Editing a minibinder against a UTRA domain

The target was a UTRA domain-containing protein from Erysipelotrichaceae, possibly one domain of a longer chain: MYRIKRLYYLDGKPYIYFTHYLPGNIKLDHIEDDNAFSIYMQLYKNKQFISNFHDEFYIEEPEEYILKALELEKGPLLGRKRMTYNENGEVIEVSFAQYNTKIHHYVIDYQA

The starting design was a minibinder of 67 residues: QIDVREAARLLRNPDFEEILKKMSDKELKQLKRALQKLEAGNPDGELRQRVSIYRDGDDRPIFVYEN

Modelled complex:
């Protein structure tokens, strides 16, 4: 199993801290300097075709290292757990995210 | 030209592999950026990232990437 930690900056400000858990048989392509790294593209390149997500949102007190990475003194923060499923109903990735919603709120657009 | 909705649709398209083979470098970069926004919750603005990859149970990263 791989653990991938990512810090997203939005317009130069530290915005989201991610922790991803991937199966150990996933081959990661991290060599290209000009390409944006994408977990979903890595899953696709490994023949894991995404079918749907399951998202859980909650308010959490993050660990100190997450606060430091986000340049915050304290929480709480918006947390998200995402489970990514392939076409066979198998979980192919689990991620945990902590958002600084003072930088940008979370937006969800549903199709009715 | 490739937004979050288009990126999500392409991920579910059974012909996506053939579509990828025909994409220019510019289009592929646009797709990767849209996938990052799909992951992040589609914020307004420019996303940049720092990536650290760890093996199972290891506290030291095996790779660090900043884009």
């Amino acid at each position: 199993m791989y653990r991938i930690k990512r810090l997203y900056y939005l317009d130069g400000k530290p915005y989201i801290y991610f922790t991803h858990y991937l199966p150990g048989n996933i081959k990661l392509d991290h060599i290209e300097d000009d390409n944006a790294f994408s977990i979903y593209m890595q899953l696709y390149k490994n023949k894991q075709f995404i079918s749907n997500f399951h998202d859980e949102f909650y308010i959490e007190e993050p660990e100190e290292y997450i606060l430091k990475a986000l340049e915050l003194e304290k929480g709480p923060l918006l947390g998200r757990k995402r489970m990514t499923y392939n076409e066979n109903g198998e979980v192919i990735e689990v991620s945990f995210a902590q958002y600084n919603t003072k930088i940008h709120h979370y937006v969800i657009d549903y199709q009715a | 030209q490739i937004d979050v909705r288009e990126a999500a649709r392409l991920l579910r398209n059974p012909d996506f592999e053939e579509i990828l083979k025909k994409m220019s470098d510019k289009e592929l970069k646009q797709l990767k950026r849209a996938l990052q926004k799909l992951e992040a919750g589609n914020p307004d603005g420019e996303l940049r990232q720092r990536v650290s990859i760890y093996r199972d149970g290891d506290d030291r990263p095996i790779f660090v990437y900043e884009n």

The site had two main parts. The binder's first strand, residues 46 to 55, paired backbone to backbone with the target's N-terminal strand. The binder's second and third helices lay against target residues A36, Y40, M41 and Y44, with binder E39 reaching in to form a salt bridge with target R6. All structures and outcomes described here were computed, and none was measured in an experiment. Each trial was compared with the working design, the best one found up to that point.

Trial 1 changed K to I at position 32, in the third helix, and was predicted to be tolerated. The lysine had rested against target A36; isoleucine kept that contact and also reached M41. Binder E39 shifted from target F18 and H20 toward S38 and I39. The added hydrophobic contact brought no net gain, and the lysine stayed.

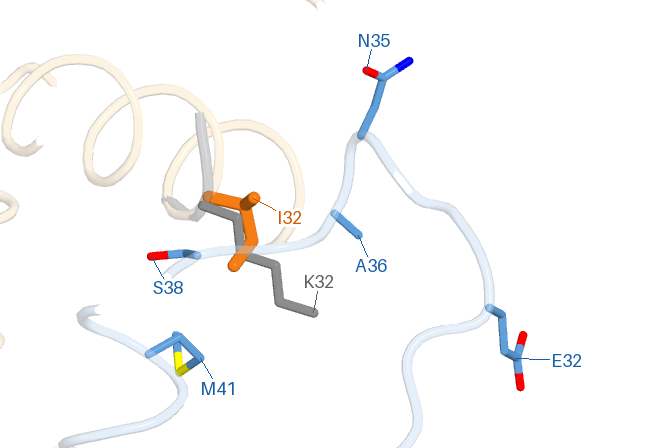
K to I at position 32 near target N35, A36, S38 and M41, with the old side chain gray, the new one orange and target residues blue. These views use one predicted model apiece and draw its polar contacts as dashes; the discussion ignores those that don't recur across predictions.

Trial 2 combined K to Y at position 29, in the third helix, with Q to S at position 49, in the first strand. Predicted affinity was higher. The lysine had only grazed target D34, whereas the tyrosine ring lay against N35 and A36. Serine retained the glutamine's hydrogen bond to target R6 and its contact with Y8, but no longer reached F37. Binder K32 also gained a hydrogen bond to target N35. The helix may have settled better against this target loop, though the trial could not separate the edits. Both entered the working design.

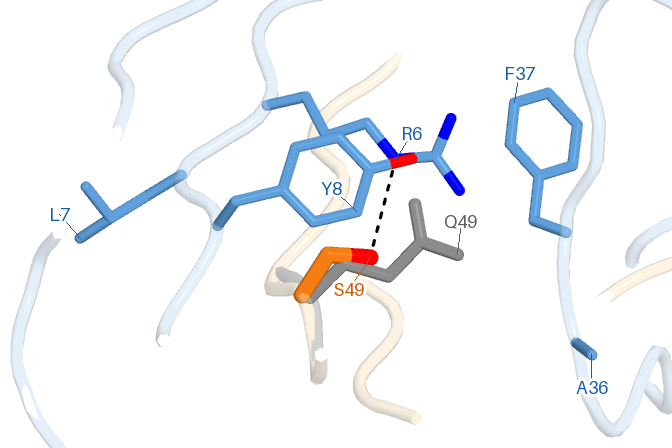
Q to S at position 49, with target R6, Y8 and F37.

In trial 3, A to M at position 40 and F to W at position 63 were together computed to be unfavorable. At the end of the third helix, methionine kept the alanine's backbone hydrogen bond to target Y99 and extended to Y8, I16 and F18. Tryptophan, in the second strand, met target I31 and E32 as phenylalanine had. However, binder E39 lost target F18 and H20, so the methionine may have crowded its neighbor. Neither edit was kept.

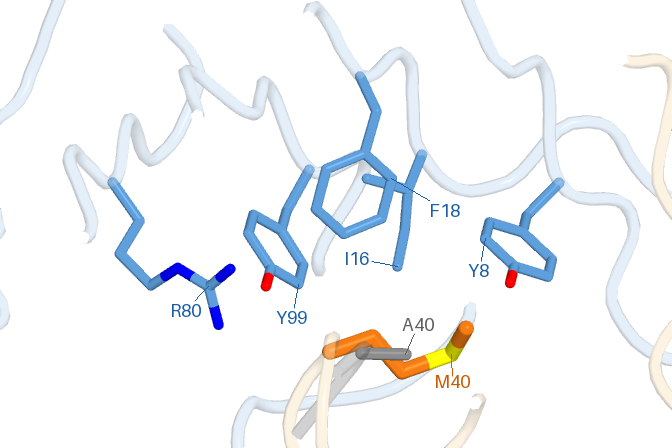
A to M at position 40, with target Y8, I16, F18 and Y99.

Trial 4 paired K to Q at position 22 with R to K at position 50, and was predicted to strengthen binding. Position 22, in the second helix, had no lasting target contact either way. Lysine 50 preserved the strand's backbone pairing with target L7 and added contact with Y9, whose ring can suit a lysine's hydrocarbon stem. Binder E39 moved away from the like charge of target E93, although hydrogen bonds from binder E39 to target H20 and from binder S49 to target R6 were lost. The source of the gain was uncertain, and both edits were carried forward.

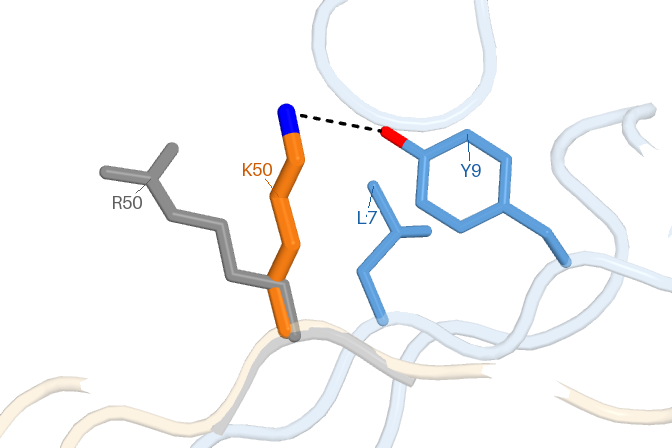
R to K at position 50, with target L7 and Y9.

Trial 5, L to R at position 20 in the second helix, left predicted affinity about the same. Leucine had nestled against target M41 and Y44, while arginine only brushed Y44. Binder L11 came into contact with that tyrosine, perhaps compensating for the lost hydrophobic packing. The working design kept leucine.

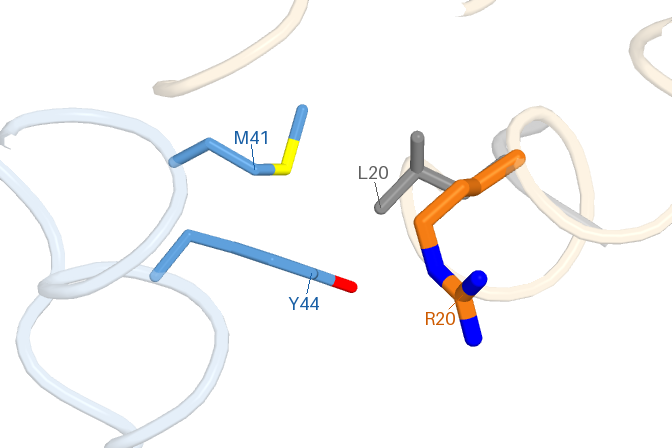
L to R at position 20, with target M41 and Y44.

Trial 6 made G to Y at position 45 and Y to W at position 54, a pair predicted to be severely damaging. Glycine 45, in the loop before the first strand, had hardly met target L10 and D11. Tyrosine there lay against L10 and H104, but binder P43 lost target L10 and Y15, and binder D44 lost its backbone hydrogen bond to H104. Tryptophan 54 kept the strand pairing and the contact with target K5 but no longer leaned on R3. The losses suggested a distorted loop, though either edit could have contributed. Both were discarded.

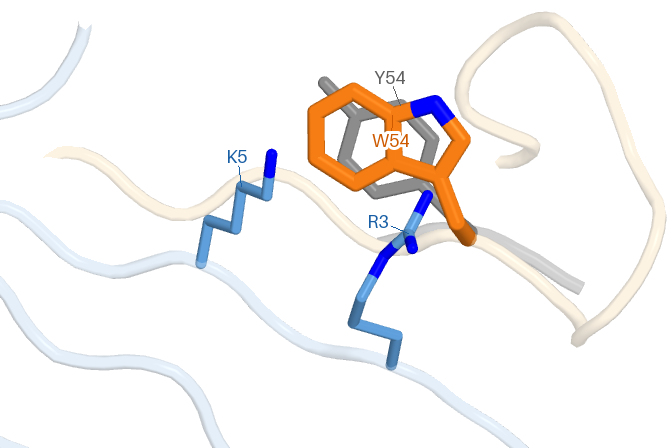
Y to W at position 54, with target R3 and K5.

With S to Q at position 49 and F to Y at position 63, trial 7 had much lower predicted affinity. Glutamine formed hydrogen bonds to target R6 and the F37 backbone, while tyrosine 63 kept target I31 but lost E32. In the third helix, binder Y29 and K32 both let go of target N35. The strand's new bonds may have come at the helix's expense, and the pair was dropped.

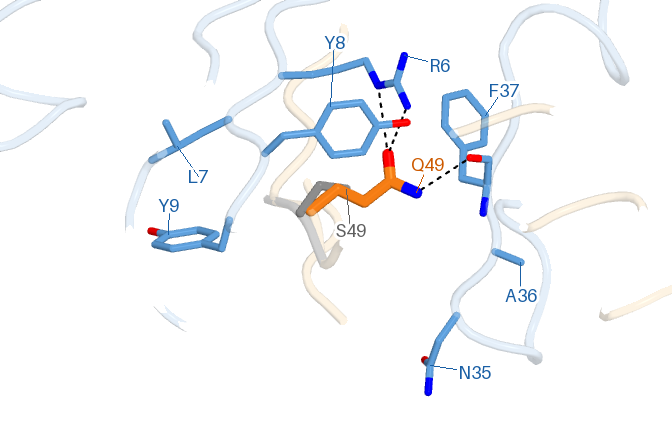
S to Q at position 49, with target R6, Y8, N35 and F37.

Trial 8 introduced G to A at position 45 and E to Q at position 46, and was computed to be strongly unfavorable. Alanine gained contact with target L10. Glutamate 46 had sat close to the negative charge of target D11, so an amide might have seemed a good substitute. Yet the backbone hydrogen bonds to D11 vanished, and glutamine only skimmed Y9 and L10. The end of the strand pairing had apparently come loose. Neither edit was retained.

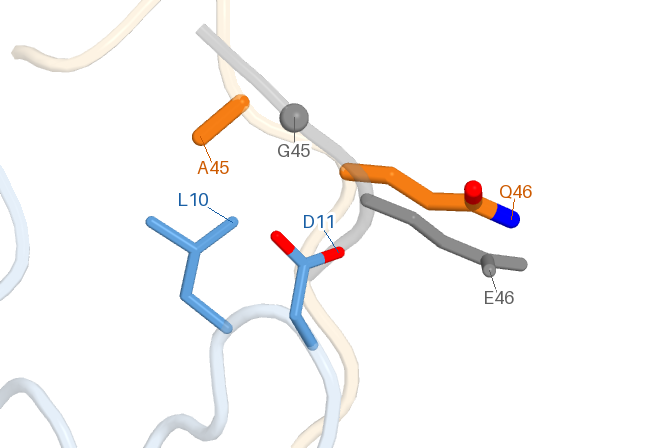
G to A at position 45 and E to Q at position 46, with target L10 and D11.

In trial 9, S to Q at position 49 and K to R at position 50 were predicted to weaken binding greatly. Arginine stayed paired with target L7 but lacked the lysine's contact with Y9. Glutamine again bonded to target R6 and the F37 backbone, and binder K32 again lost its hydrogen bond to target N35. The working design was unchanged.

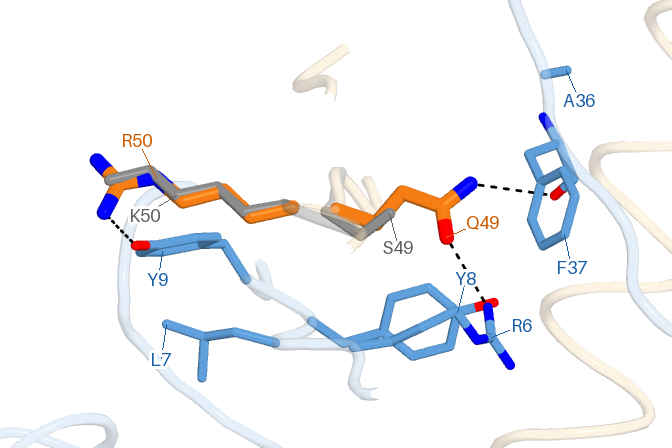
S to Q at position 49 and K to R at position 50, with target R6, L7, Y9 and F37.

Trial 10 tried A to Y at position 40 with E to N at position 46, and predicted affinity was far lower. Like methionine earlier, the tyrosine reached target Y8, I16 and F18, but binder Q36 and E39 each lost an interaction with Y8. Asparagine 46 gave up the backbone bonds to target D11. Crowding at the helix end and a frayed strand were both plausible causes, and both edits were set aside.

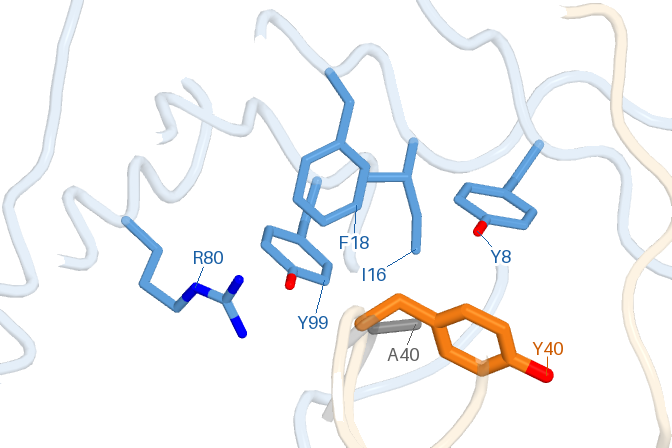
A to Y at position 40, with target Y8, I16, F18 and Y99.

Trial 11 made G to A at position 45 alone, which was predicted to be highly damaging. Alanine sat against target L10 more fully than glycine had, but three contacts along the third helix disappeared: binder K32 with target S38, binder L35 with target Y40, and binder E39 with target F18. Glycine allows backbone angles that other residues resist, and a turn needing those angles would fit the results with both alanine and tyrosine. Glycine stayed.

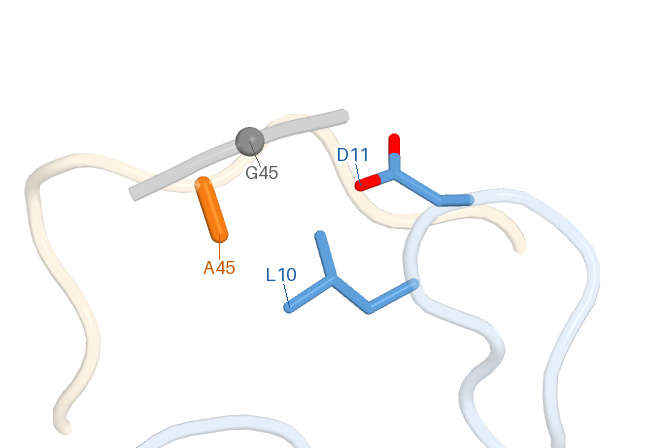
G to A at position 45, with target L10 and D11.

Trial 12 brought together I to V at position 53 and F to Y at position 63; the pair was predicted to be tolerated. In the first strand, valine kept target I4 and exchanged L28 for Y2. Tyrosine 63 met target I31 and E32 just as phenylalanine did. These conservative edits seemed to preserve the packing without improving it, and were not adopted.

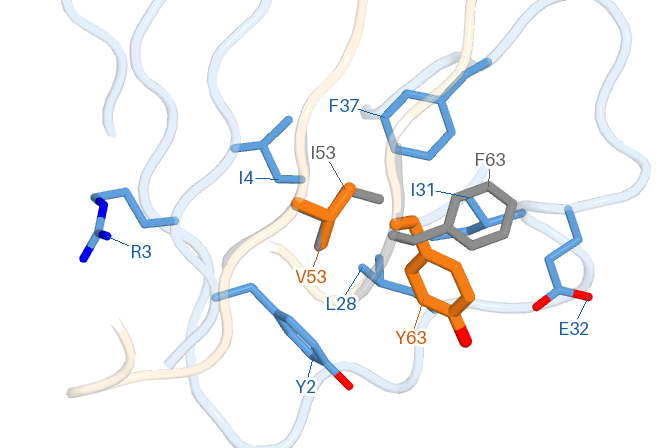
I to V at position 53 and F to Y at position 63, with target Y2, I4, L28, I31 and E32.

For trial 13, Y to K at position 29 and S to Q at position 49, the computed effect was very unfavorable. Lysine only grazed target N35, where tyrosine had covered N35 and A36. Glutamine made its usual bonds to target R6 and F37, and binder K32 lost target N35 once more. Both reversals were rejected.

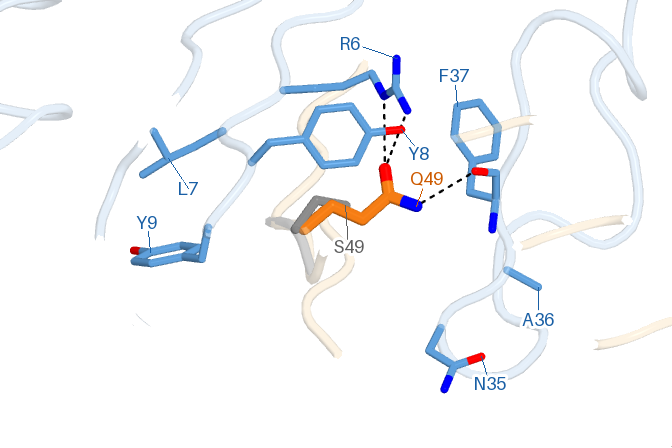
S to Q at position 49, with target R6, N35, A36 and F37.

Trial 14 tested S to Q at position 49 by itself, and it was predicted to weaken binding sharply. Serine had simply rested against target R6 and Y8. Glutamine added hydrogen bonds to R6 and the F37 backbone, yet binder Y29 lost target N35, and binder K32 lost N35 and S38. The K32 bond to N35 had now disappeared every time glutamine returned, suggesting that the longer side chain held the target loop in a position less suited to the helix. This edit alone was enough for a large loss, so trials 7, 9 and 13 said little about its partners. Serine remained.

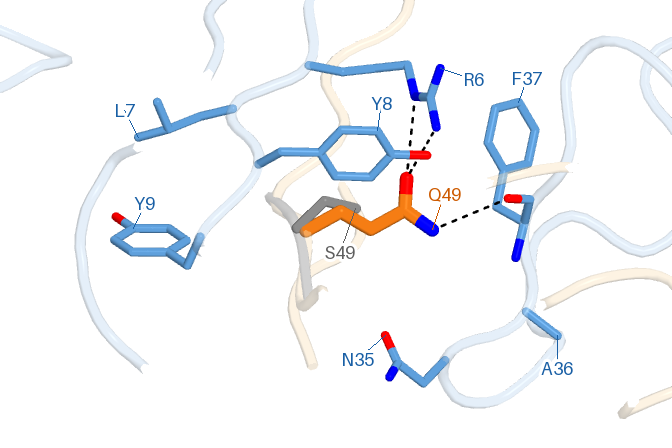
S to Q at position 49 as a single edit, with target R6, Y8, N35 and F37.

Trial 15 changed V to A at position 4, in the first helix, and E to R at position 66, in the second strand. The combination was predicted to be advantageous. Neither position made a persistent target contact before or after, so the contacts did not explain the gain. Both edits joined the working design.

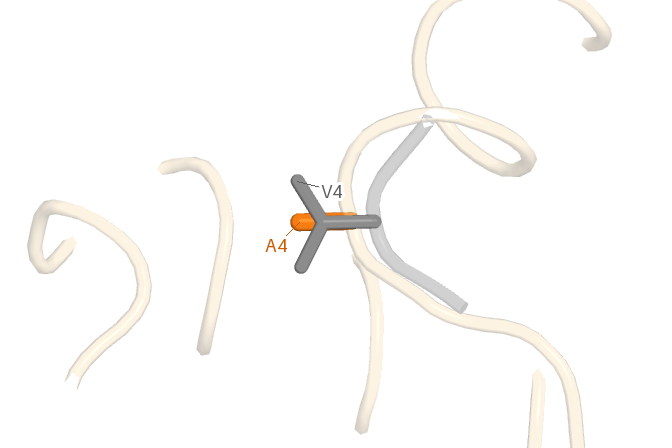
V to A at position 4, with no target residue close enough to be drawn.

Trial 16, Y to F at position 65 in the second strand, was computed to be favorable. Tyrosine had lain against target F37; phenylalanine reached both F37 and I31. Removing the hydroxyl probably let the ring fit this hydrophobic patch better. Binder S49 and N67 also gained hydrogen bonds to target R6, while binder F63 lost target E32. The edit was kept.

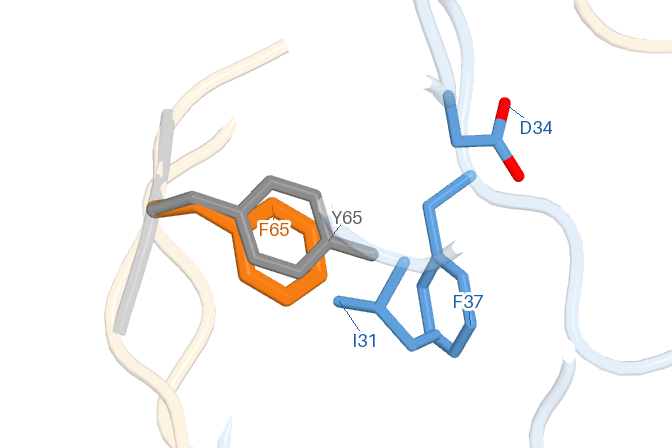
Y to F at position 65, with target I31, D34 and F37.

The design from trial 16 was the best overall, with a confidently modelled interface and far higher predicted affinity than the start. It carried A4, Q22, Y29, S49, K50, F65 and R66: QIDAREAARLLRNPDFEEILKQMSDKELYQLKRALQKLEAGNPDGELRSKVSIYRDGDDRPIFVFRN

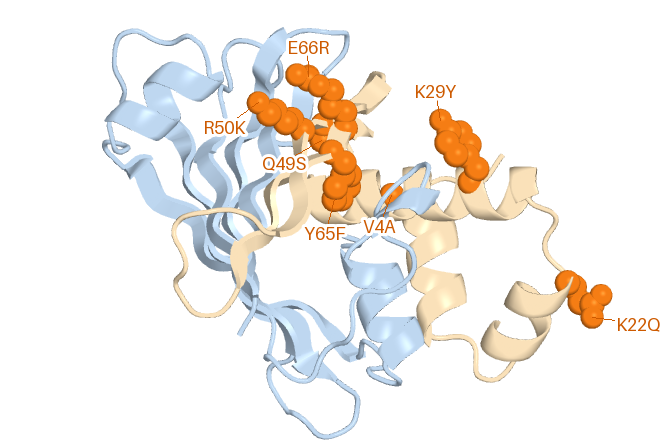
The final complex, with the target pale blue, the binder pale orange and side chains that differ from the start as orange spheres.

For this target, the predictions favored a binder strand paired along target R3 to D11, entered through glycine at binder position 45, with a small serine at 49 facing target R6 and Y8. They also favored phenylalanine at binder position 65 against target I31 and F37. Tyrosine at 29 and lysine at 50 were less certain, since neither was tested alone and the lysine's contact with target Y9 was absent from the final model. Binder E39 supplied an acid for target R6, and binder L35 and L38 gave hydrophobic cover to target Y40, although none of these was varied. Binder positions 20, 32, 53 and 63 accepted some substitution. The predictions argued most clearly against glutamine at 49 or replacing glycine 45, and more tentatively against bulk at 40 or replacing E46, even when those edits added contacts or removed a charge repulsion.